Shaping a helical minibinder for a DUF86 domain-containing protein

This site on a DUF86 domain-containing protein poses a problem of mixed chemistry. Its helices carry many acidic and amide side chains, with small hydrophobic patches between them. A binder has to cover those patches while compensating the neighbouring polar groups for the water they lose.

Target sequence: MTPGEDLVHLQNIAQNILEIEGYLQEVDDYDNFTTDEADRAMIYDLLGQIGVAASLLSDDFKNQYEEIDFRVLESLRNAAYNEEMEIYHHPVWHIISKDLPYIREKIFDVKTKLEEQMDIEGGNTI

Starting design, an 85-residue minibinder: MDEEELEEVRELFSEILELRQQMRERYKTFKKGFKEKIKELMENGDISEEEAKRMKKEFVKLFPGFMRETYDNRFQAVLERARRR

Structure prediction before any mutation:
Amino acid sequence: MTPGEDLVHLQNIAQNILEIEGYLQEVDDYDNFTTDEADRAMIYDLLGQIGVAASLLSDDFKNQYEEIDFRVLESLRNAAYNEEMEIYHHPVWHIISKDLPYIREKIFDVKTKLEEQMDIEGGNTI
Amino acid sequence: MDEEELEEVRELFSEILELRQQMRERYKTFKKGFKEKIKELMENGDISEEEAKRMKKEFVKLFPGFMRETYDNRFQAVLERARRR
Repeated sequence: MTPGEDLVHLQNIAQNILEIEGYLQEVDDYDNFTTDEADRAMIYDLLGQIGVAASLLSDDFKNQYEEIDFRVLESLRNAAYNEEMEIYHHPVWHIISKDLPYIREKIFDVKTKLEEQMDIEGGNTI
Repeated sequence: MDEEELEEVRELFSEILELRQQMRERYKTFKKGFKEKIKELMENGDISEEEAKRMKKEFVKLFPGFMRETYDNRFQAVLERARRR
């Protein structure tokens, strides 16, 4: 896994979070989250994509940027399969409404640091 | 990844983000029309309540995959650019 691949997976996570936040503009409370099955399925699918992308990050990357709780993100990889189980709706709602905006900000900070590291190393490939 | 490759990755992700936003708006419009059409078909007796439930369930299951398909090829292109050969 190259640092460029880690950057791509990280950016993918960030865009999936932004997409979830787009759905949350209309799914704006827990009752709407439980009743809008179509938007909820989209949100669960995006959470699954976040979990898969987090699982694809290198161990070196995850150890270097511990300000992001990658284990929490990786645990989301089965979210789409668990959408039918009501026991997950409240914990998932907490994650998307309370945790994700903070995680997104951490991801942008890490992305900047990673891009700066690649600029230093990029001169070696030319 | 050099600066040129980084800028290409940024541009591709910007295109993906715009596409995702456009497709979400189209999804919202389609969802509304689908709900209205199902309601009409039930009121006309053209489908049963059981058939309507099945159709709604299929809509819920199918659309996340369709949304992913709109950007998967672009994302794979970005990933391939990030890989060294």

All structures and outcomes here are computed rather than measured, with each substitution judged by its effect on a predicted interface.

The binder lays two helices against the target, the first contributing residues from Leu6 to Lys31 and the second from Phe59 to Arg84. Substitutions are always in the binder. Each mutant is built on and compared with the baseline, meaning the best design so far.

Leu6Phe makes the design less likely to bind, by the model. Early in the first helix, the leucine rests against target Met118, and the ring that replaces it also reaches target Leu7 and Glu115. The wider contact does not explain the decline, and the starting design remains the baseline.

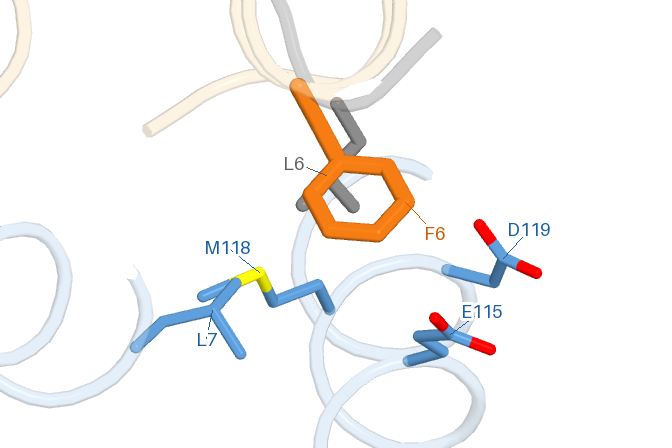
Leu6Phe beside target Leu7, Glu115, Met118 and Asp119, with the old side chain gray, the new one orange and the target's residues blue. Throughout, dashed lines are the polar contacts of just the one model drawn; a bond that most other predictions lack is treated as absent in the text.

Asp2Ser and Phe63Ala together are predicted to be advantageous. Position 2, in the N-terminal loop, has no settled contact with either side chain. In the second helix, Phe63 lies against target Met42, which alanine only grazes, while binder Met1 shifts from target Gly4 to Met118. The ring appears dispensable, but the contacts do not explain the gain, and neither substitution can take the credit alone. Both enter the baseline.

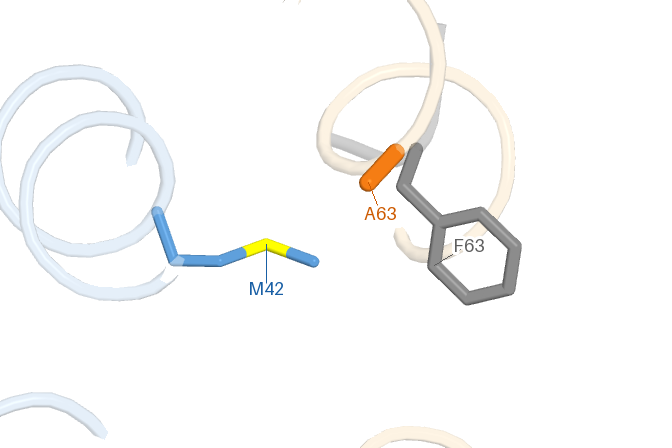
Phe63Ala beside target Met42.

Met1Ala with Arg20Val is predicted to be severely damaging, and the model can no longer place the binder reliably. In the baseline, Met1 touches target Met118. Arg20, midway along the first helix, lies across target Gln15 and Glu19, hydrogen-bonds to Asn16 and forms a salt bridge with Glu19. Valine cannot supply those polar interactions, a plausible cause, though the change at position 1 may contribute. Neither is kept.

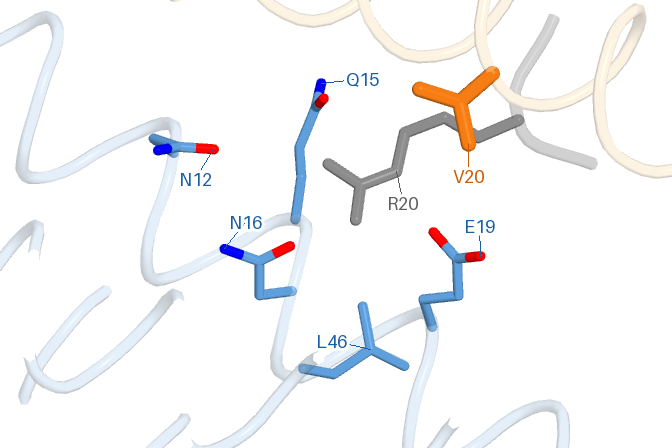
Arg20Val laid onto the earlier design's pose, with target Asn12, Gln15, Asn16, Glu19 and Leu46.

With Val78Met, the model finds binding less likely. Both side chains reach from the second helix to target Val8, so the longer one gains no new partner. Its flexibility may carry a cost, but the contacts show no clear cause. Valine stays.

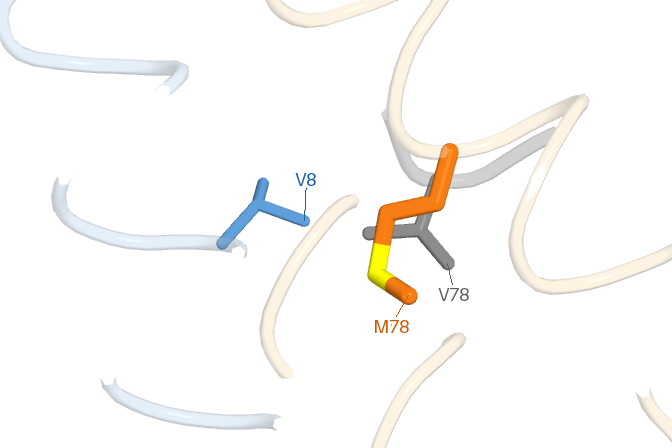
Val78Met beside target Val8.

Arg20Ala on its own leaves the design far less likely to bind, by the model, which finds no dependable arrangement of the complex. This isolates the importance of the arginine, which is retained. Like valine, alanine is short and nonpolar, suggesting that the position needs reach and hydrogen-bond donors to engage target Gln15, Asn16 and Glu19.

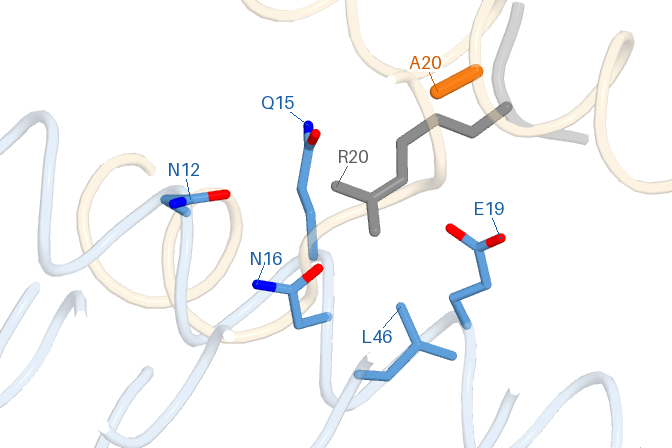
Arg20Ala laid onto the earlier design's pose, with target Asn12, Gln15, Asn16, Glu19 and Leu46.

Phe59Tyr is predicted to be damaging and is set aside. Either ring sits against target Ala38, whose methyl group offers a hydroxyl no partner, perhaps explaining the preference. Elsewhere, binder Met1 and Lys31 pick up target Gly4 and Ala38 respectively, while binder Leu79 loses target Glu5, so the effect may not be purely local.

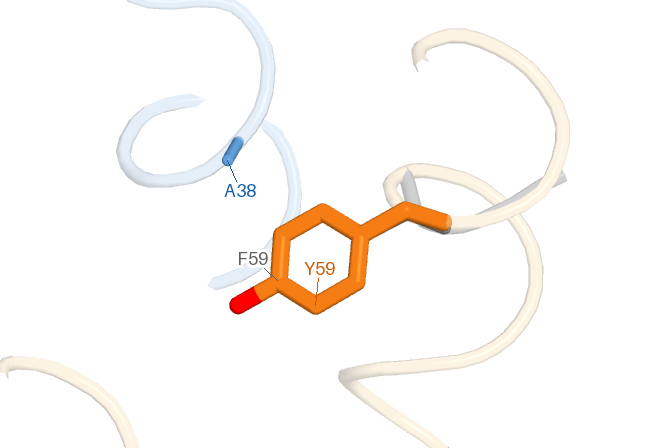
Phe59Tyr beside target Ala38.

For Tyr71Asn, the predicted damage is large, and the binder's position becomes uncertain. The tyrosine extends from the second helix to hydrogen-bond with target Gln49. Asparagine can also form hydrogen bonds, but it probably falls short of this partner and fills much less space. The baseline keeps tyrosine.

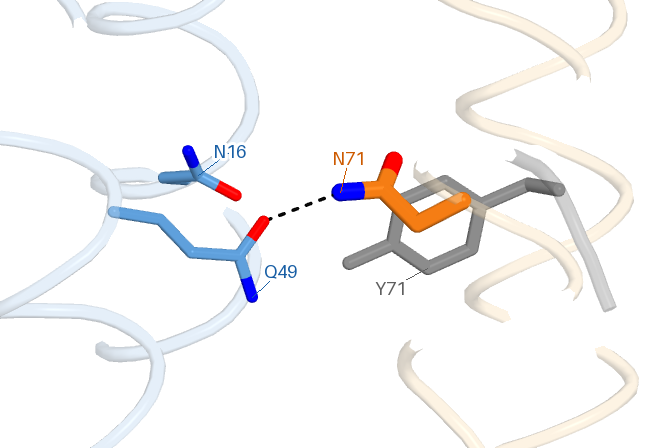
Tyr71Asn with target Asn16 and Gln49.

The mutant combining Arg24Ala and Val60Phe is much less likely to bind, by the model, and has no reliable docking. Arg24 had lain along target Gly22 and Tyr23, and Val60 against target Glu37 and Ala38. Alanine could leave a gap under the first helix, or phenylalanine could crowd the second. The effects cannot be separated, and both substitutions are dropped.

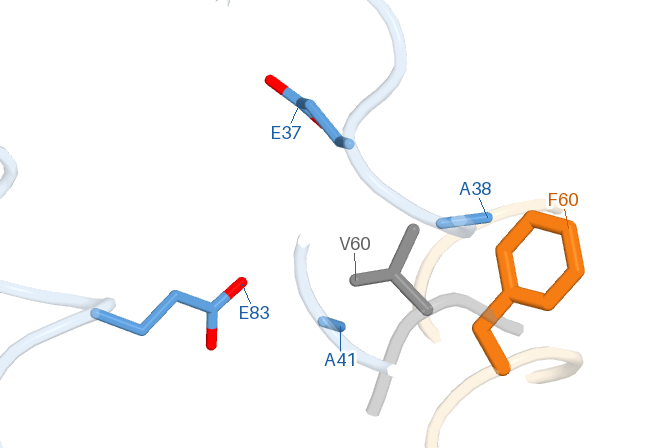
Val60Phe laid onto the earlier design's pose, with target Glu37, Ala38, Ala41 and Glu83.

Met1Leu with Ala63Arg is predicted to be strongly damaging, leaving the complex ill defined. In the baseline, Met1 meets target Met118 and Ala63 scarcely reaches target Met42. Leucine preserves hydrophobic character, whereas arginine brings bulk and charge beside a nonpolar patch. That makes arginine the likelier culprit, although it is not tested alone. Neither carries forward.

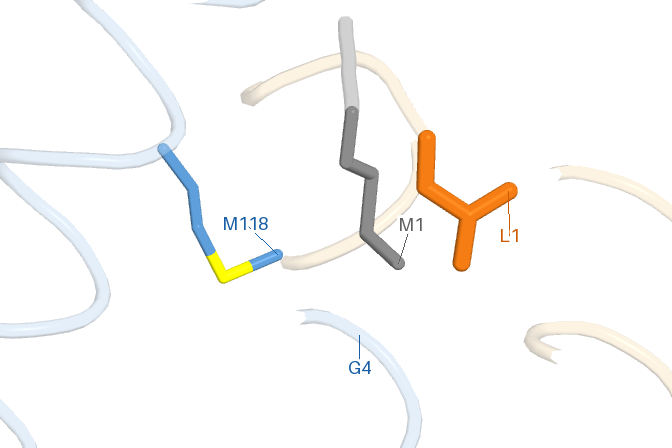
Met1Leu laid onto the earlier design's pose, with target Gly4 and Met118.

Pairing Lys31Glu with Ala82Pro makes binding far less likely, by the model, and no trustworthy placement emerges. Lys31 forms salt bridges with target Asp36 and Asp39, which would be expected to repel glutamate. Ala82 sits against target Gly4, and proline could distort the end of the second helix. Either might account for the result, and the pair is discarded.

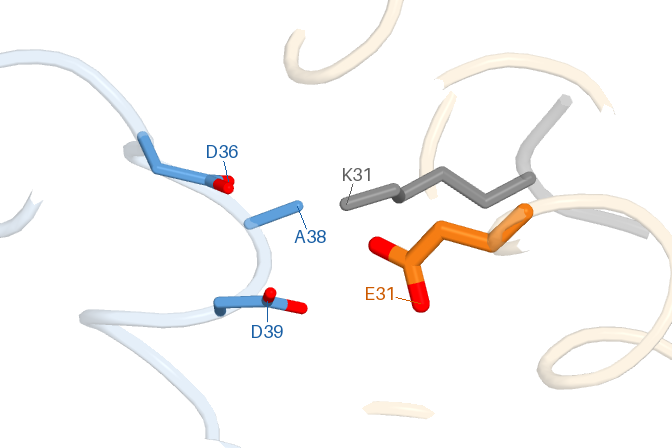
Lys31Glu with target Asp36, Ala38 and Asp39.

Arg24Asn with Arg68Trp is predicted to do severe damage, with the binding geometry unresolved. Asparagine has less reach toward target Gly22 and Tyr23. Arg68 had rested on target Asp45 and Gln49, making a salt bridge to the aspartate that bulky, neutral tryptophan cannot reproduce. Both arginines stay, though their separate contributions are unknown.

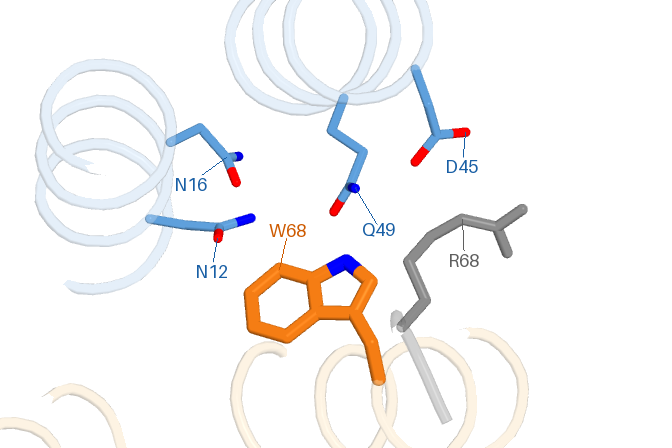
Arg68Trp laid onto the earlier design's pose, with target Asn12, Asn16, Asp45 and Gln49.

Met67Gln makes the design much less likely to bind, by the model. This second-helix position still touches target Met42, but now presents an amide to a hydrophobic side chain, probably a poor exchange despite the similar length. Binder Arg20 also loses its salt bridge to target Glu19, and binder Met1 gains contact with target Gly4. Methionine is retained.

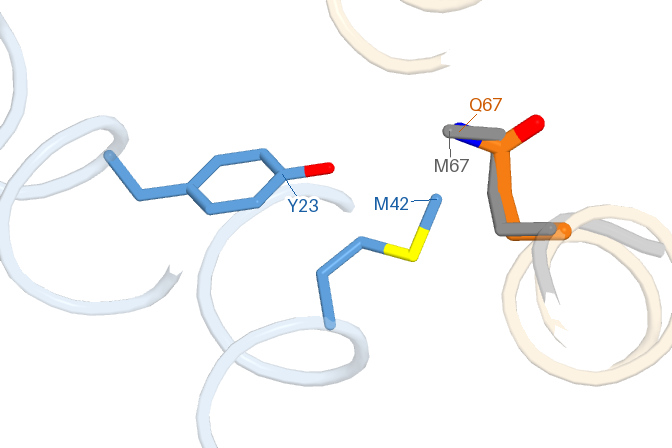
Met67Gln with target Tyr23 and Met42.

Arg83Glu is predicted to be tolerated, with essentially no change. Near the binder's C-terminus, a salt bridge to target Glu5 gives way to neighbouring negative charges, although the side chains still touch. Binder Leu79 also loses contact with that glutamate. Water may screen the repulsion at this edge of the interface. With nothing gained, the baseline keeps arginine.

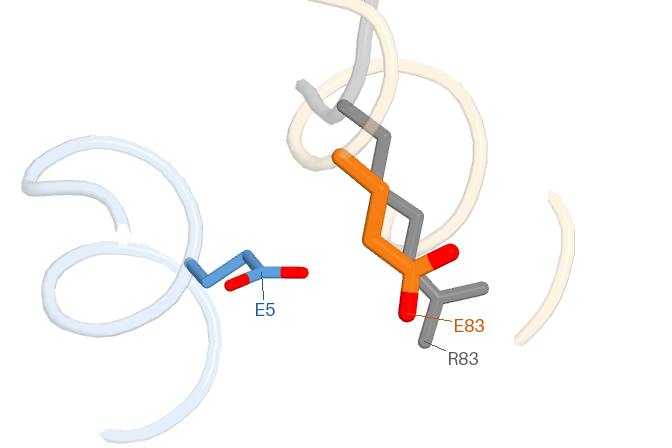
Arg83Glu beside target Glu5.

Arg10Glu with Lys28Arg is predicted to be highly damaging, and the model cannot settle on a bound arrangement. In the baseline, these first-helix residues form salt bridges to target Glu115 and Glu26 respectively. Charge reversal at position 10 is the more obvious suspect, but the larger charged group at position 28 cannot be cleared. Neither is adopted.

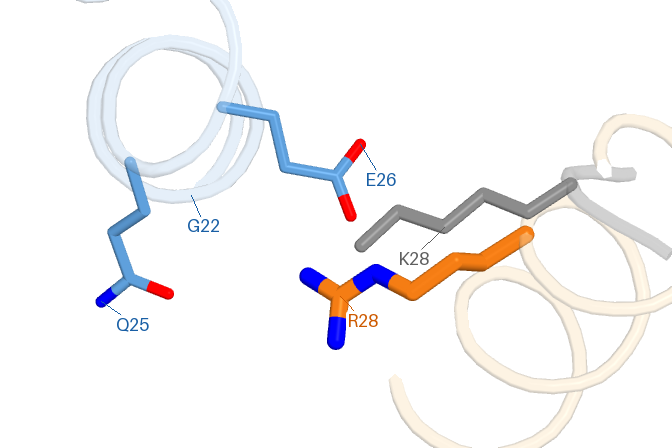
Lys28Arg with target Gly22, Gln25 and Glu26.

Ala82Met makes the design more likely to bind, by the model, and joins the baseline. Alanine touches only target Gly4, while methionine extends to Val8 as well, plausibly covering more nonpolar surface where the glycine leaves room.

The rest of the interface adjusts too. Binder Met1 gains a backbone-to-backbone hydrogen bond with target Met118, binder Leu17 reaches target Leu18, and binder Phe13 trades its packing against target Gln15 for Leu7. Binder Phe75 leaves target Val8, and binder Arg20 loses its salt bridge to target Glu19, suggesting that the arginine's value goes beyond that charge pair.

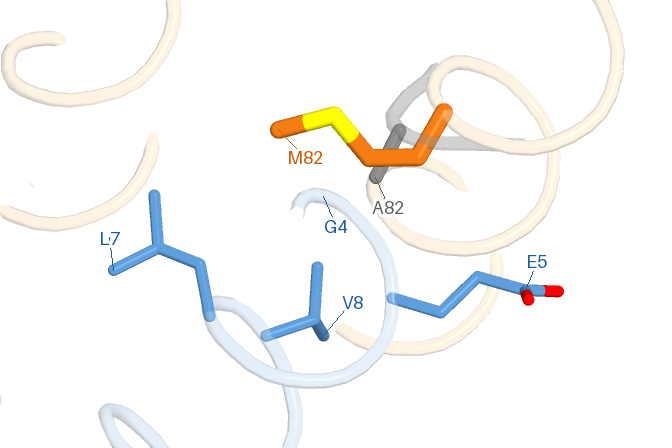
Ala82Met with target Gly4, Glu5, Leu7 and Val8.

Met67Gln, tried on this new baseline, is predicted to be damaging, though less severely than before. Contact with target Met42 again persists, consistent with a mismatch in polarity. Binder Arg20 moves its hydrogen bond with target Gln15 to that residue's backbone and settles against Asn16. Binder Lys31 gains target Ala38, while binder Lys28 loses target Glu26. Methionine again stays.

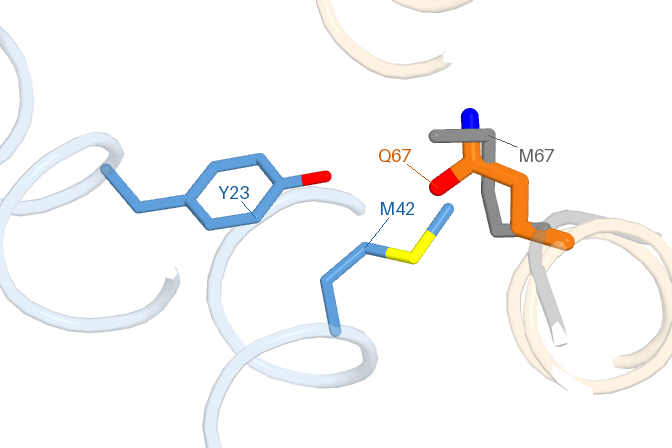
Met67Gln with target Tyr23 and Met42.

Arg10Asp combined with Met67Gln makes binding far less likely, by the model, with no credible placement of the binder. Since glutamine alone does less harm on this baseline, the aspartate appears to add damage of its own. It replaces the salt-bridge partner of target Glu115 with a like charge, as Arg10Glu did. Both substitutions are rejected.

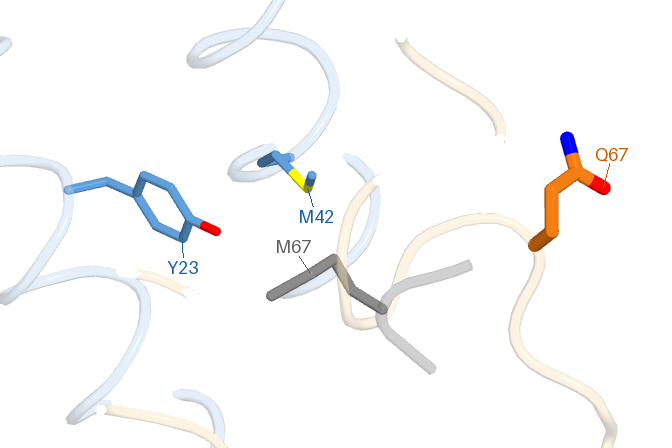
Met67Gln laid onto the earlier design's pose, with target Tyr23 and Met42.

Lys28Leu is predicted to be severely damaging and leaves the docking in doubt. In this baseline, the lysine lies against target Glu26 without a salt bridge, so its contacts hardly explain so large an effect. A flexible, positive side chain may simply suit the acidic surroundings better than a branched hydrocarbon. Lysine is kept.

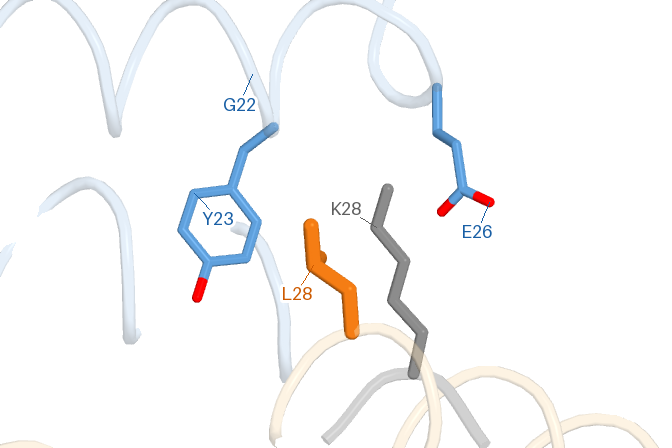
Lys28Leu with target Gly22, Tyr23 and Glu26.

The best design overall carries Asp2Ser, Phe63Ala and Ala82Met. By the model, it is far more likely to bind than the starting design, and its interface is predicted with confidence.

Final sequence: MSEEELEEVRELFSEILELRQQMRERYKTFKKGFKEKIKELMENGDISEEEAKRMKKEFVKLAPGFMRETYDNRFQAVLERMRRR

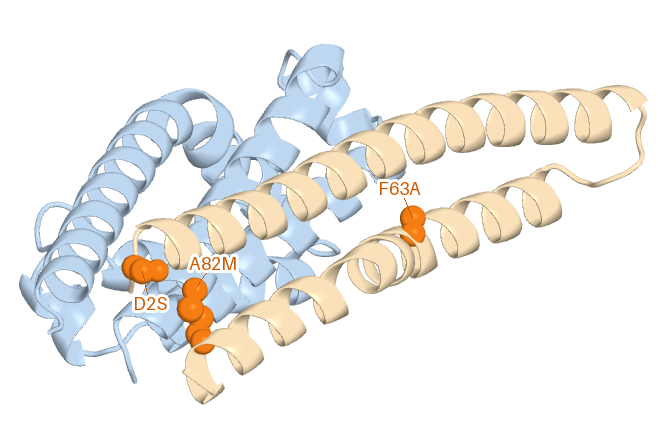
The whole final complex, with the target pale blue, the binder pale orange and the side chains that differ from the start as orange spheres.

Against this target, the predictions favor long, basic side chains along the binder's first helix. The clearest cases are Arg20, facing target Gln15, Asn16 and Glu19, and Lys28, facing target Glu26. Binder Arg10, Arg24 and Lys31, along with Arg68 on the second helix, also pair with target acids, though their support comes only from combined substitutions. The charge at binder position 83 seems to matter little.

On the second helix, the predictions favor hydrophobic side chains of suitable size: Met67 against target Met42, Met82 over target Gly4 and Val8, Phe59 on target Ala38, and a compact Val78. Binder Tyr71 is also worth keeping, although its hydrogen bond is not seen in the final complex, while alanine suffices at position 63. They argue against shortening Arg20 or Tyr71, replacing Lys28 with leucine, placing acids at positions 10 or 31, adding polarity at 59 or 67, and enlarging 6 or 78 on the assumption that more bulk gives a better fit.